# Fitting a minibinder to a cold shock protein

How does a protein grip a surface where exposed aromatic rings lie among charged side chains? The rings offer nonpolar area to cover, but covering them risks stripping water from the lysines, arginines and aspartates nearby. That is the problem posed by this site on a CspA family cold shock protein from Nocardioides.

The target sequence is: MDKDLDVRRPDLDGVERFGTVRWFKQEKGYGRITADDGEVLFVHFSDIKGAGYRVLDEGQRVRFVWRGGVADHGRHHAEDVHIID

The starting minibinder, of 93 residues, is: MSVKERARREVERVRRETRRELERLLRAGDRAGVYRLIEEYGRKLEEIASKVPDREFMKDVMSENVGQLIRMSPSWAARALFFMLEELFGEIQ

Structure prediction before any mutation:
């Protein structure tokens, strides 16, 4: 009997989380997000989604995909960042 | 030339050299090479910073120069550069 094909993926190194933009430097293209559990995460402009602008402002609420893996030496970051009102 | 000005020039020179190699390694798809390059870059910056007592000055100069590399990098390389800078100076603004 082959392995169970559970839709849940153990490689879901990408739990959706929510947070608040701590700061973002437009000219440098990066910033930090404070997740709701207090973790402070790196965000790069290329990981910001949505129409038009790839910038964030201090205090904006965001939803994002949490990432952290061996390739990043266990360092966590935010991808698929969307501004939510 | 002052110690600060010499350090700024050295940081700028190292950034230009690192950018050339970074672009080459990225084009080659050599991710391991990029991580090694960033580690070497961090050691060079640490050496330069050790020569200048004004830590805020060095943090500003190096943040500007590393930021230029972050801006032109794919996300995974940009993260490595940022964390290297954070290891040197702690929290970055």
């Amino acid at each position: 009997m082959d392995k169970d094909l559970d839709v849940r993926r153990p490689d879901l190194d990408g739990v959706e989380r929510f947070g608040t933009v701590r700061w973002f430097k437009q000219e440098k293209g990066y910033g930090r997000i404070t997740a709701d559990d207090g973790e402070v995460l790196f965000v790069h402009f290329s990981d910001i989604k949505g129409a038009g602008y790839r910038v964030l402002d201090e205090g904006q609420r965001v939803r994002f995909v949490w990432r952290g893996g061996v390739a990043d030496h266990g360092r966590h970051h935010a991808e698929d960042v969307h501004i939510i009102d | 030339m002052s110690v600060k000005e010499r350090a700024r020039r050295e940081v700028e020179r190292v950034r230009r050299e690192t950018r050339r190699e970074l672009e080459r390694l990225l084009r080659a798809g050599d991710r391991a090479g990029v991580y090694r390059l960033i580690e070497e870059y961090g050691r060079k910056l640490e050496e330069i910073a050790s020569k200048v007592p004004d830590r805020e000055f060095m943090k500003d100069v190096m943040s500007e120069n590393v930021g230029q590399l972050i801006r032109m990098s794919p996300s995974w390389a940009a993260r490595a550069l940022f964390f290297m800078l954070e290891e040197l100076f702690g929290e970055i603004q």

All structures here are modelled, so read each effect on binding as a prediction rather than a measurement.

At the start, the binder's fourth helix supplies most of the contacts, lying across target Y30, R32, F42 and H44. Its third helix and C-terminal tail add others. Each mutant is made from the best design so far and compared with it.

## 1. R31M/Q93F

Does R31M/Q93F hurt or help binding? It is predicted to do neither, so the starting design stays.

Binder position 31, in helix 2, makes no lasting target contact as arginine or methionine. At the tail, Q93 only grazes target W23, K25 and K28, whereas F93 rests against W23 and forms a backbone hydrogen bond with K28. Meanwhile, binder F83 loses contact with target F42. The gain and loss may offset each other.

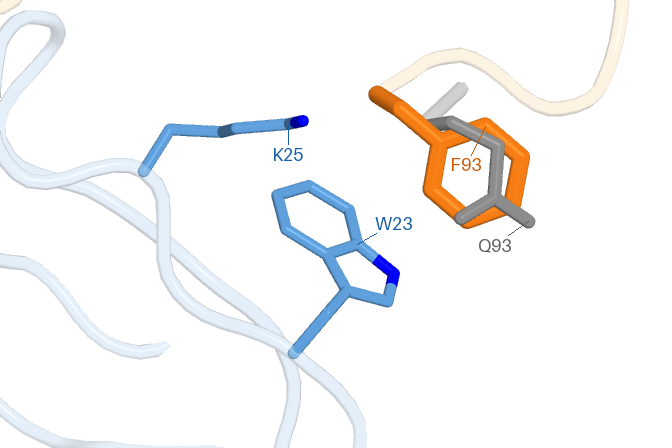
Q93F is shown near target W23 and K25, with the old side chain gray, the new one orange and target residues blue. Each close-up shows one of several predicted models, with close polar atoms joined by dashes; the text follows the consensus of the predictions, so the two can differ.

## 2. S75Q/E91D

How does S75Q/E91D affect the thermodynamic favourability of binding? It goes down in the prediction, and neither substitution is kept.

Binder S75, in helix 4, sits against target H44 and hydrogen-bonds to target D47, while E91 in the tail forms a salt bridge with target R22. The mutant cannot be placed reliably, so its contacts are unknown. Glutamine may be too long for the serine's place, or aspartate too short to reach the arginine.

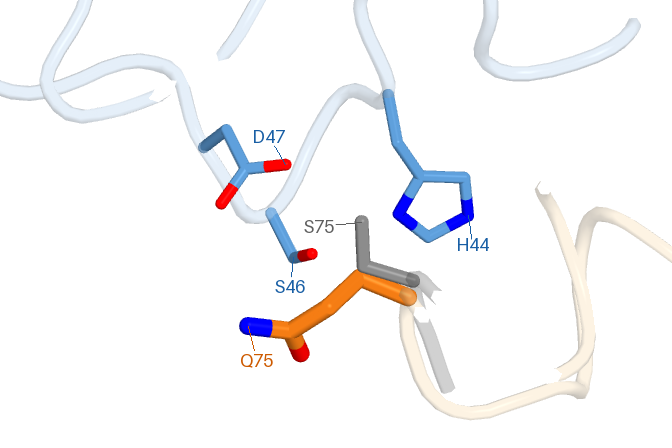
S75Q is shown with target H44, S46 and D47.

## 3. F82R/F83L

Does F82R/F83L improve recognition of the target? No, predicted recognition becomes much worse, and the pair is dropped.

Both phenylalanines belong to helix 4. F82 lies against target Y30, R32 and F42, and F83 against target F42 and R75. No dependable bound structure emerges for the mutant. Removing both rings plausibly sacrifices broad nonpolar contact, and R82 would bring positive charge toward target R32, but the two effects cannot be separated.

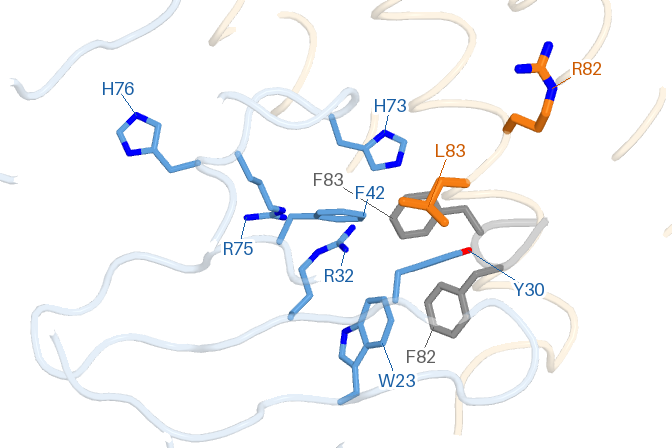
F82R and F83L appear among target residues including Y30, R32, F42 and R75.

## 4. S75H/F82I

Should we expect S75H/F82I to keep, gain or lose binding? It is expected to lose a great deal, so the starting design remains.

Again the mutant's placement is uncertain. Histidine may crowd the spot where binder S75 meets target H44 and D47. Isoleucine preserves hydrophobicity at position 82, but lacks the flat face that phenylalanine offers to target Y30, R32 and F42. Either substitution, or both, could be responsible.

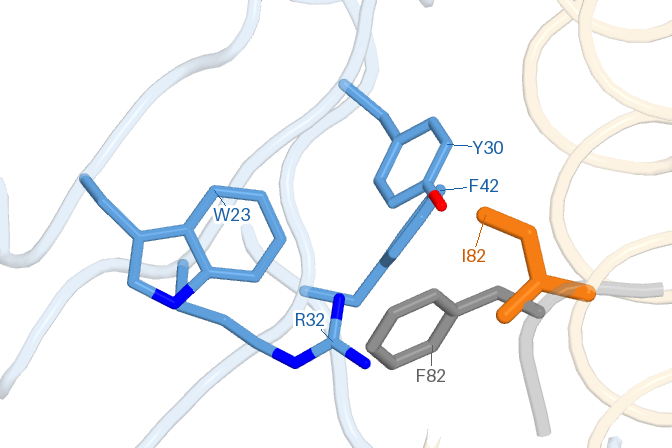
F82I is drawn with target W23, Y30, R32 and F42.

## 5. S63V

Does S63V favour binding or disfavour it? It favours binding in the model, and this mutant becomes the best design so far.

Binder S63, in helix 3, just brushes target K28. Valine brushes both K28 and target Y30. A little more nonpolar surface beside the lysine's carbon chain and the tyrosine ring may help, although such light contacts do not fully explain the gain.

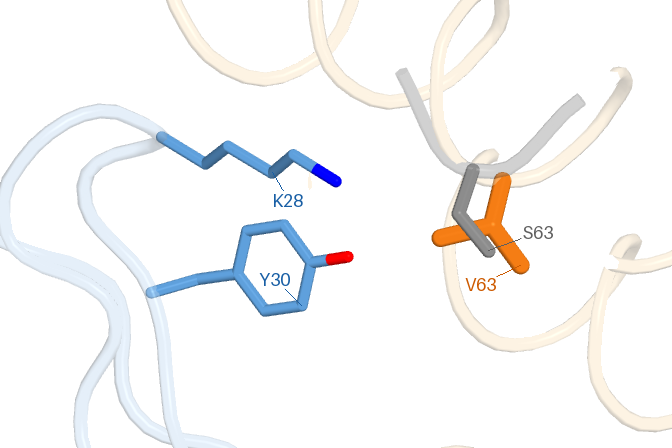
S63V is shown beside target K28 and Y30.

## 6. I70V

If you were ordering a mutant, would you expect I70V to bind better or worse than the best design so far? Worse: predicted binding drops, and I70 stays.

Both residues, in helix 3, contact target Y30 and make a backbone hydrogen bond to target H44. Elsewhere, the salt bridge from binder E91 to target R22 disappears. Valine is one carbon smaller and might seat the binder differently, but the local contacts reveal no clear cause.

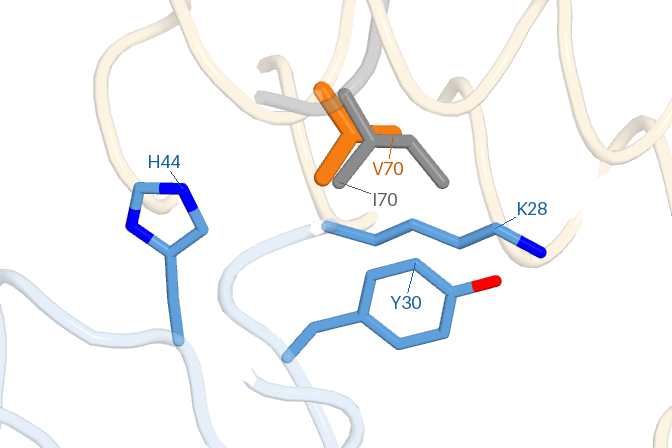
I70V appears with target K28, Y30 and H44.

## 7. E64P

Does E64P help or hurt binding? It hurts predicted binding and is discarded.

Binder E64, in helix 3, forms a salt bridge with target K28, while proline makes no persistent contact. Losing the charge pair is a likely cost. Proline also lacks the backbone amide hydrogen that helices use for their hydrogen bonds, which may add a second penalty.

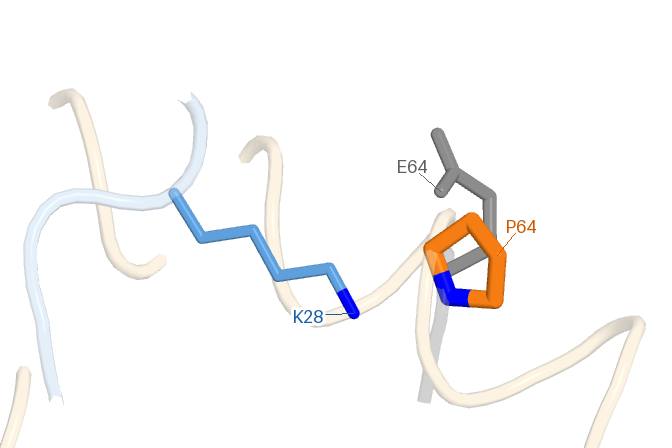
E64P is drawn near target K28.

## 8. E64M

What happens to the favourability of binding with E64M? It is computed to fall, so glutamate stays.

Methionine also gives up the salt bridge to target K28 without finding a stable partner. Binder R71 gains contact with target G29, apparently too little to compensate. Because methionine is comfortable in helices, the lost negative charge is the simplest explanation covering both it and proline.

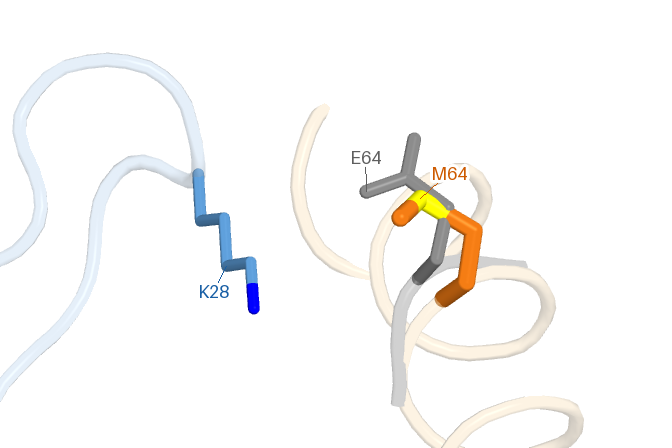
E64M is shown with target K28.

## 9. F82Y

Does F82Y confer better recognition? No, modelled recognition is about the same, and F82 is retained.

Tyrosine preserves the ring's contacts with target Y30, R32 and F42 and adds a hydrogen bond to R32. Binder Q93 settles against target W23, while binder F83 loses target F42. Position 82 seems to accept either ring. An extra hydrogen bond need not bring a net gain, since its partners must give up bonds to water.

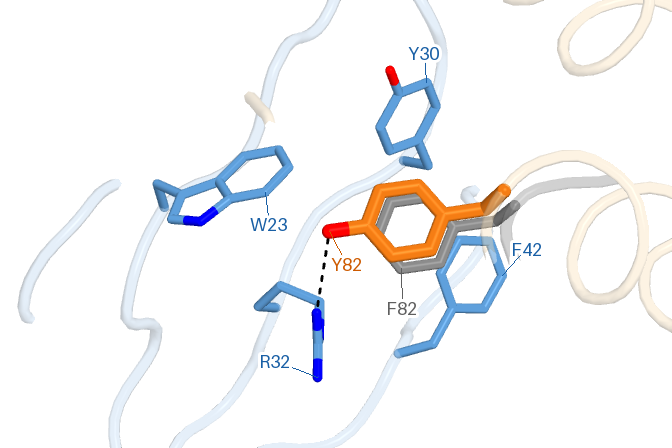
F82Y appears among target W23, Y30, R32 and F42.

## 10. E64D

Is E64D likely to keep, gain or lose binding? It is predicted to gain, and is carried forward alongside S63V.

Aspartate maintains the salt bridge to target K28 with a side chain one methylene shorter. The partner is unchanged, so the reason is uncertain, but a shorter chain may surrender less freedom when it pairs. Together with proline and methionine, this suggests that binder position 64 prefers an acid.

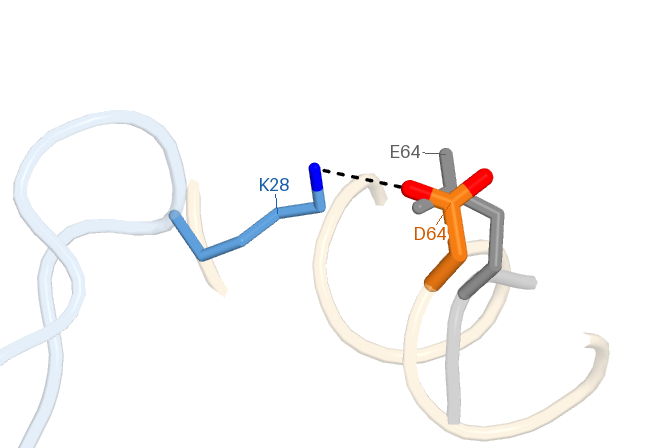
E64D is drawn beside target K28.

## 11. G67E/E86I

Is binding favoured or disfavoured by G67E/E86I? The prediction is that it is disfavoured, and the pair is set aside.

Binder G67, in helix 3, scarcely meets target K28 and Y30. Glutamate presses against both, hydrogen-bonds to Y30 and forms a salt bridge with target K25. In helix 4, however, I86 only skims target R32, where E86 had a salt bridge. That loss may outweigh the additions, or fitting glutamate into a glycine's space may carry its own cost. New contacts alone do not guarantee improvement.

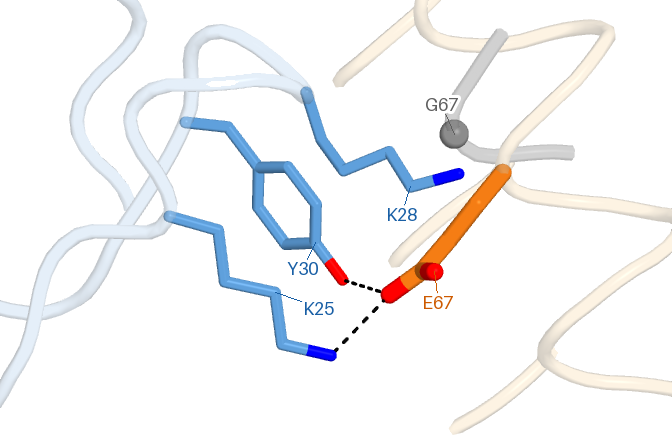
G67E is shown with target K25, K28 and Y30.

## 12. F83R

Suppose F83R were on your order form: would it bind better or worse? Neither, as predicted binding is about the same, and F83 stays.

In the best design so far, binder F83 leans on target R75. Arginine retains that contact and hydrogen-bonds to the backbone of target D72, but also puts a positive charge close to R75. The new bond and the repulsion may roughly cancel.

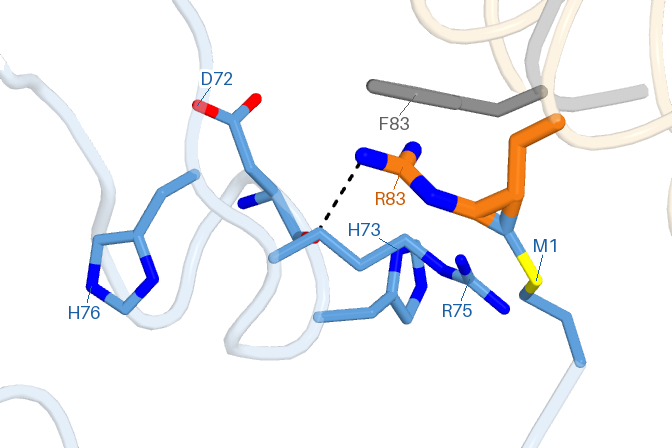
F83R appears with target residues including D72, H73, R75 and H76.

## 13. A78G/I92V

Will A78G/I92V hurt binding or help it? It is predicted to help, and both substitutions join the best design so far.

Binder A78, in helix 4, rests on target H44, whereas glycine only lightly touches H44 and target F42. Tail position 92 grazes target W23 before and after. Elsewhere, binder V63 closes against target K28 and binder Q93 gains a backbone hydrogen bond to target Y30, while binder D64 loses its bridge to K28. Smaller side chains may let the binder settle differently, despite glycine's usual cost in a helix. Neither substitution can be credited alone.

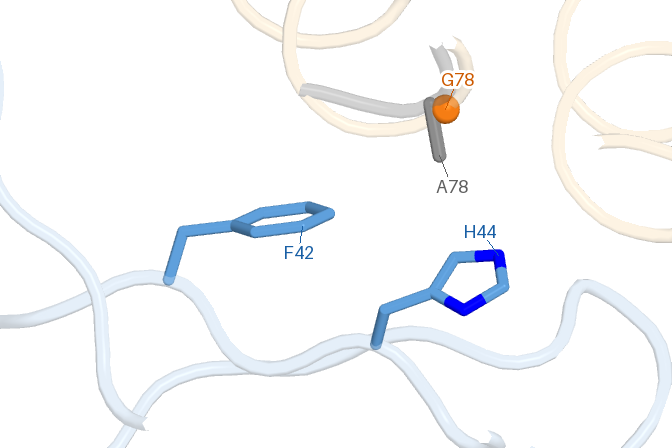
A78G is drawn near target F42 and H44.

## 14. S73D

How does the thermodynamic favourability of binding respond to S73D? It falls steeply in the model, so serine stays.

Binder S73, in the loop between helices 3 and 4, makes a backbone hydrogen bond to target H44. Aspartate loses this bond and hardly reaches the histidine. Binder V63's packing against target K28 and binder Q93's bond to target Y30 also vanish. Since a backbone bond is lost, the larger, charged side chain may be reshaping the loop or shifting the binder.

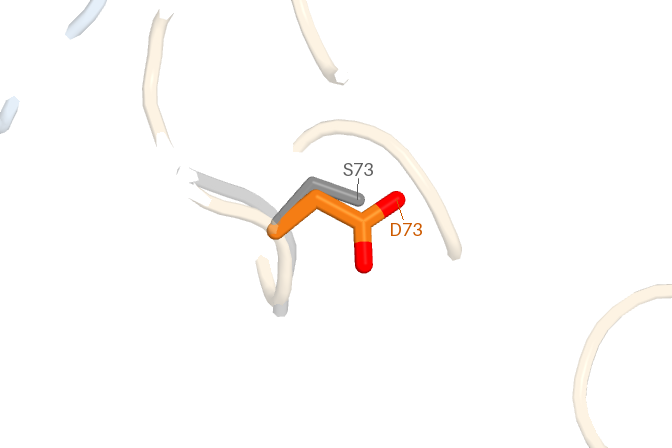
S73D is shown with no target residue near enough to be drawn.

## 15. Q93R

Is the target better recognised with Q93R? Yes, predicted recognition improves, and arginine is carried forward.

By now, binder Q93 lies against target W23 and K25 and has a backbone hydrogen bond to target Y30. Arginine stays on W23, and the backbone bond switches to K25. Binder D64 regains its salt bridge to target K28 as binder V63 eases off that lysine. Arginine's flat, charged end often suits a tryptophan ring, which may contribute along with the restored bridge.

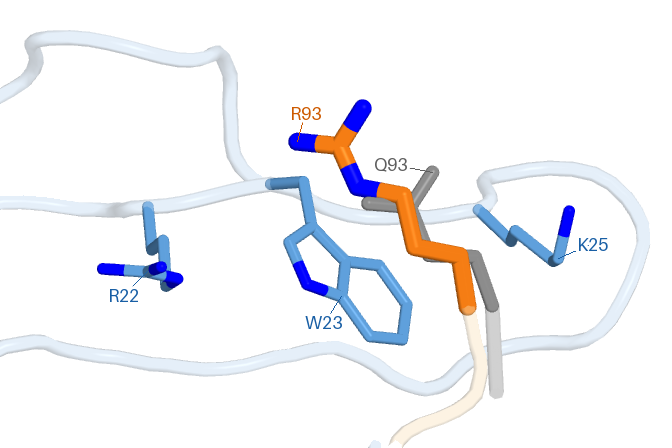
Q93R appears beside target R22, W23 and K25.

## 16. P74L/R93Y

Would you expect P74L/R93Y to keep, gain or lose binding? A loss is predicted, and neither substitution is adopted.

Binder loop position 74 has only glancing contact with target H44 as either residue. Y93 lies against target W23 and K25, its backbone hydrogen bond returns to target Y30, and binder D64 loses its bridge to target K28. The cost could come from replacing arginine, from losing proline's stiffening of the loop, or from both.

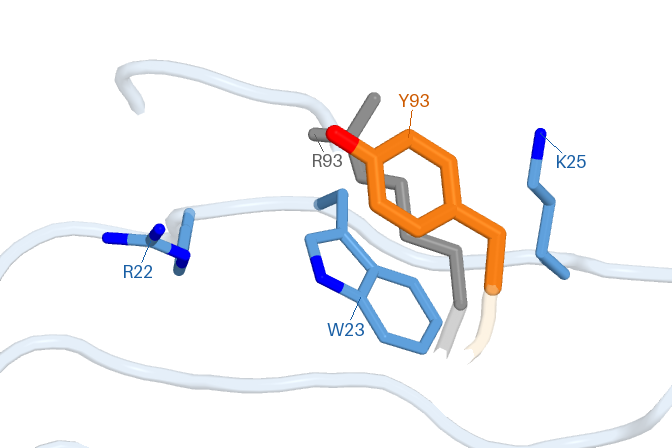
R93Y is shown with target R22, W23 and K25.

## What this target wants from a binder

The best design overall carries S63V/E64D/A78G/I92V/Q93R. It is predicted to bind far better than the start, and its interface is modelled with confidence.

Its sequence is: MSVKERARREVERVRRETRRELERLLRAGDRAGVYRLIEEYGRKLEEIASKVPDREFMKDVMVDNVGQLIRMSPSWAGRALFFMLEELFGEVR

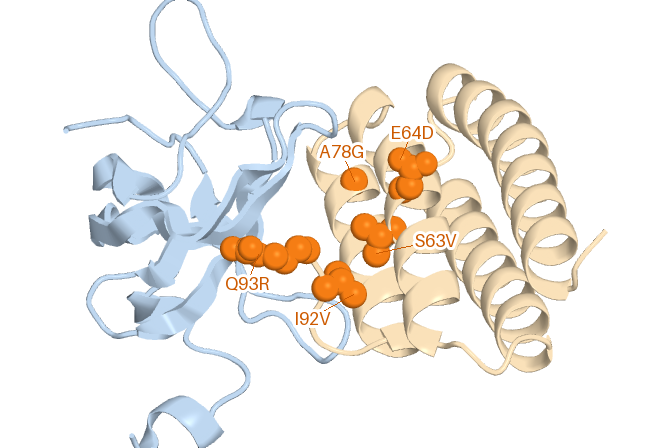
The whole final complex has the target in pale blue and the binder in pale orange, with side chains that differ from the start as orange spheres.

The predictions favour nonpolar cover for the target's aromatic centre. Binder I70 meets target Y30 and does better than valine, while an aromatic ring at position 82, phenylalanine or tyrosine, spans target Y30, R32 and F42. Binder R79 contacts target F42 and H77, and binder R71 contacts target K28 and F45, though neither is varied here. Binder F83 covers target F42 and R75, but arginine is tolerated in its place.

Near target H44, the favoured design has small residues: S73 with its backbone hydrogen bond, S75 bonding to target D47, and G78, whose benefit is seen only together with V92. Around the edge, binder acids meet target bases: D64 with K28, E86 with R32 and R75, E87 with R75, and E91 with R22. Single substitutions support aspartate at binder position 64, valine at 63, and arginine at 93 against target W23.

The predictions argue against removing the charge at binder position 64, shortening I70 or placing aspartate at 73. Less directly, because the evidence comes from paired substitutions, they also discourage removing the ring at 82, enlarging S75 or disturbing the acids at 86 and 91.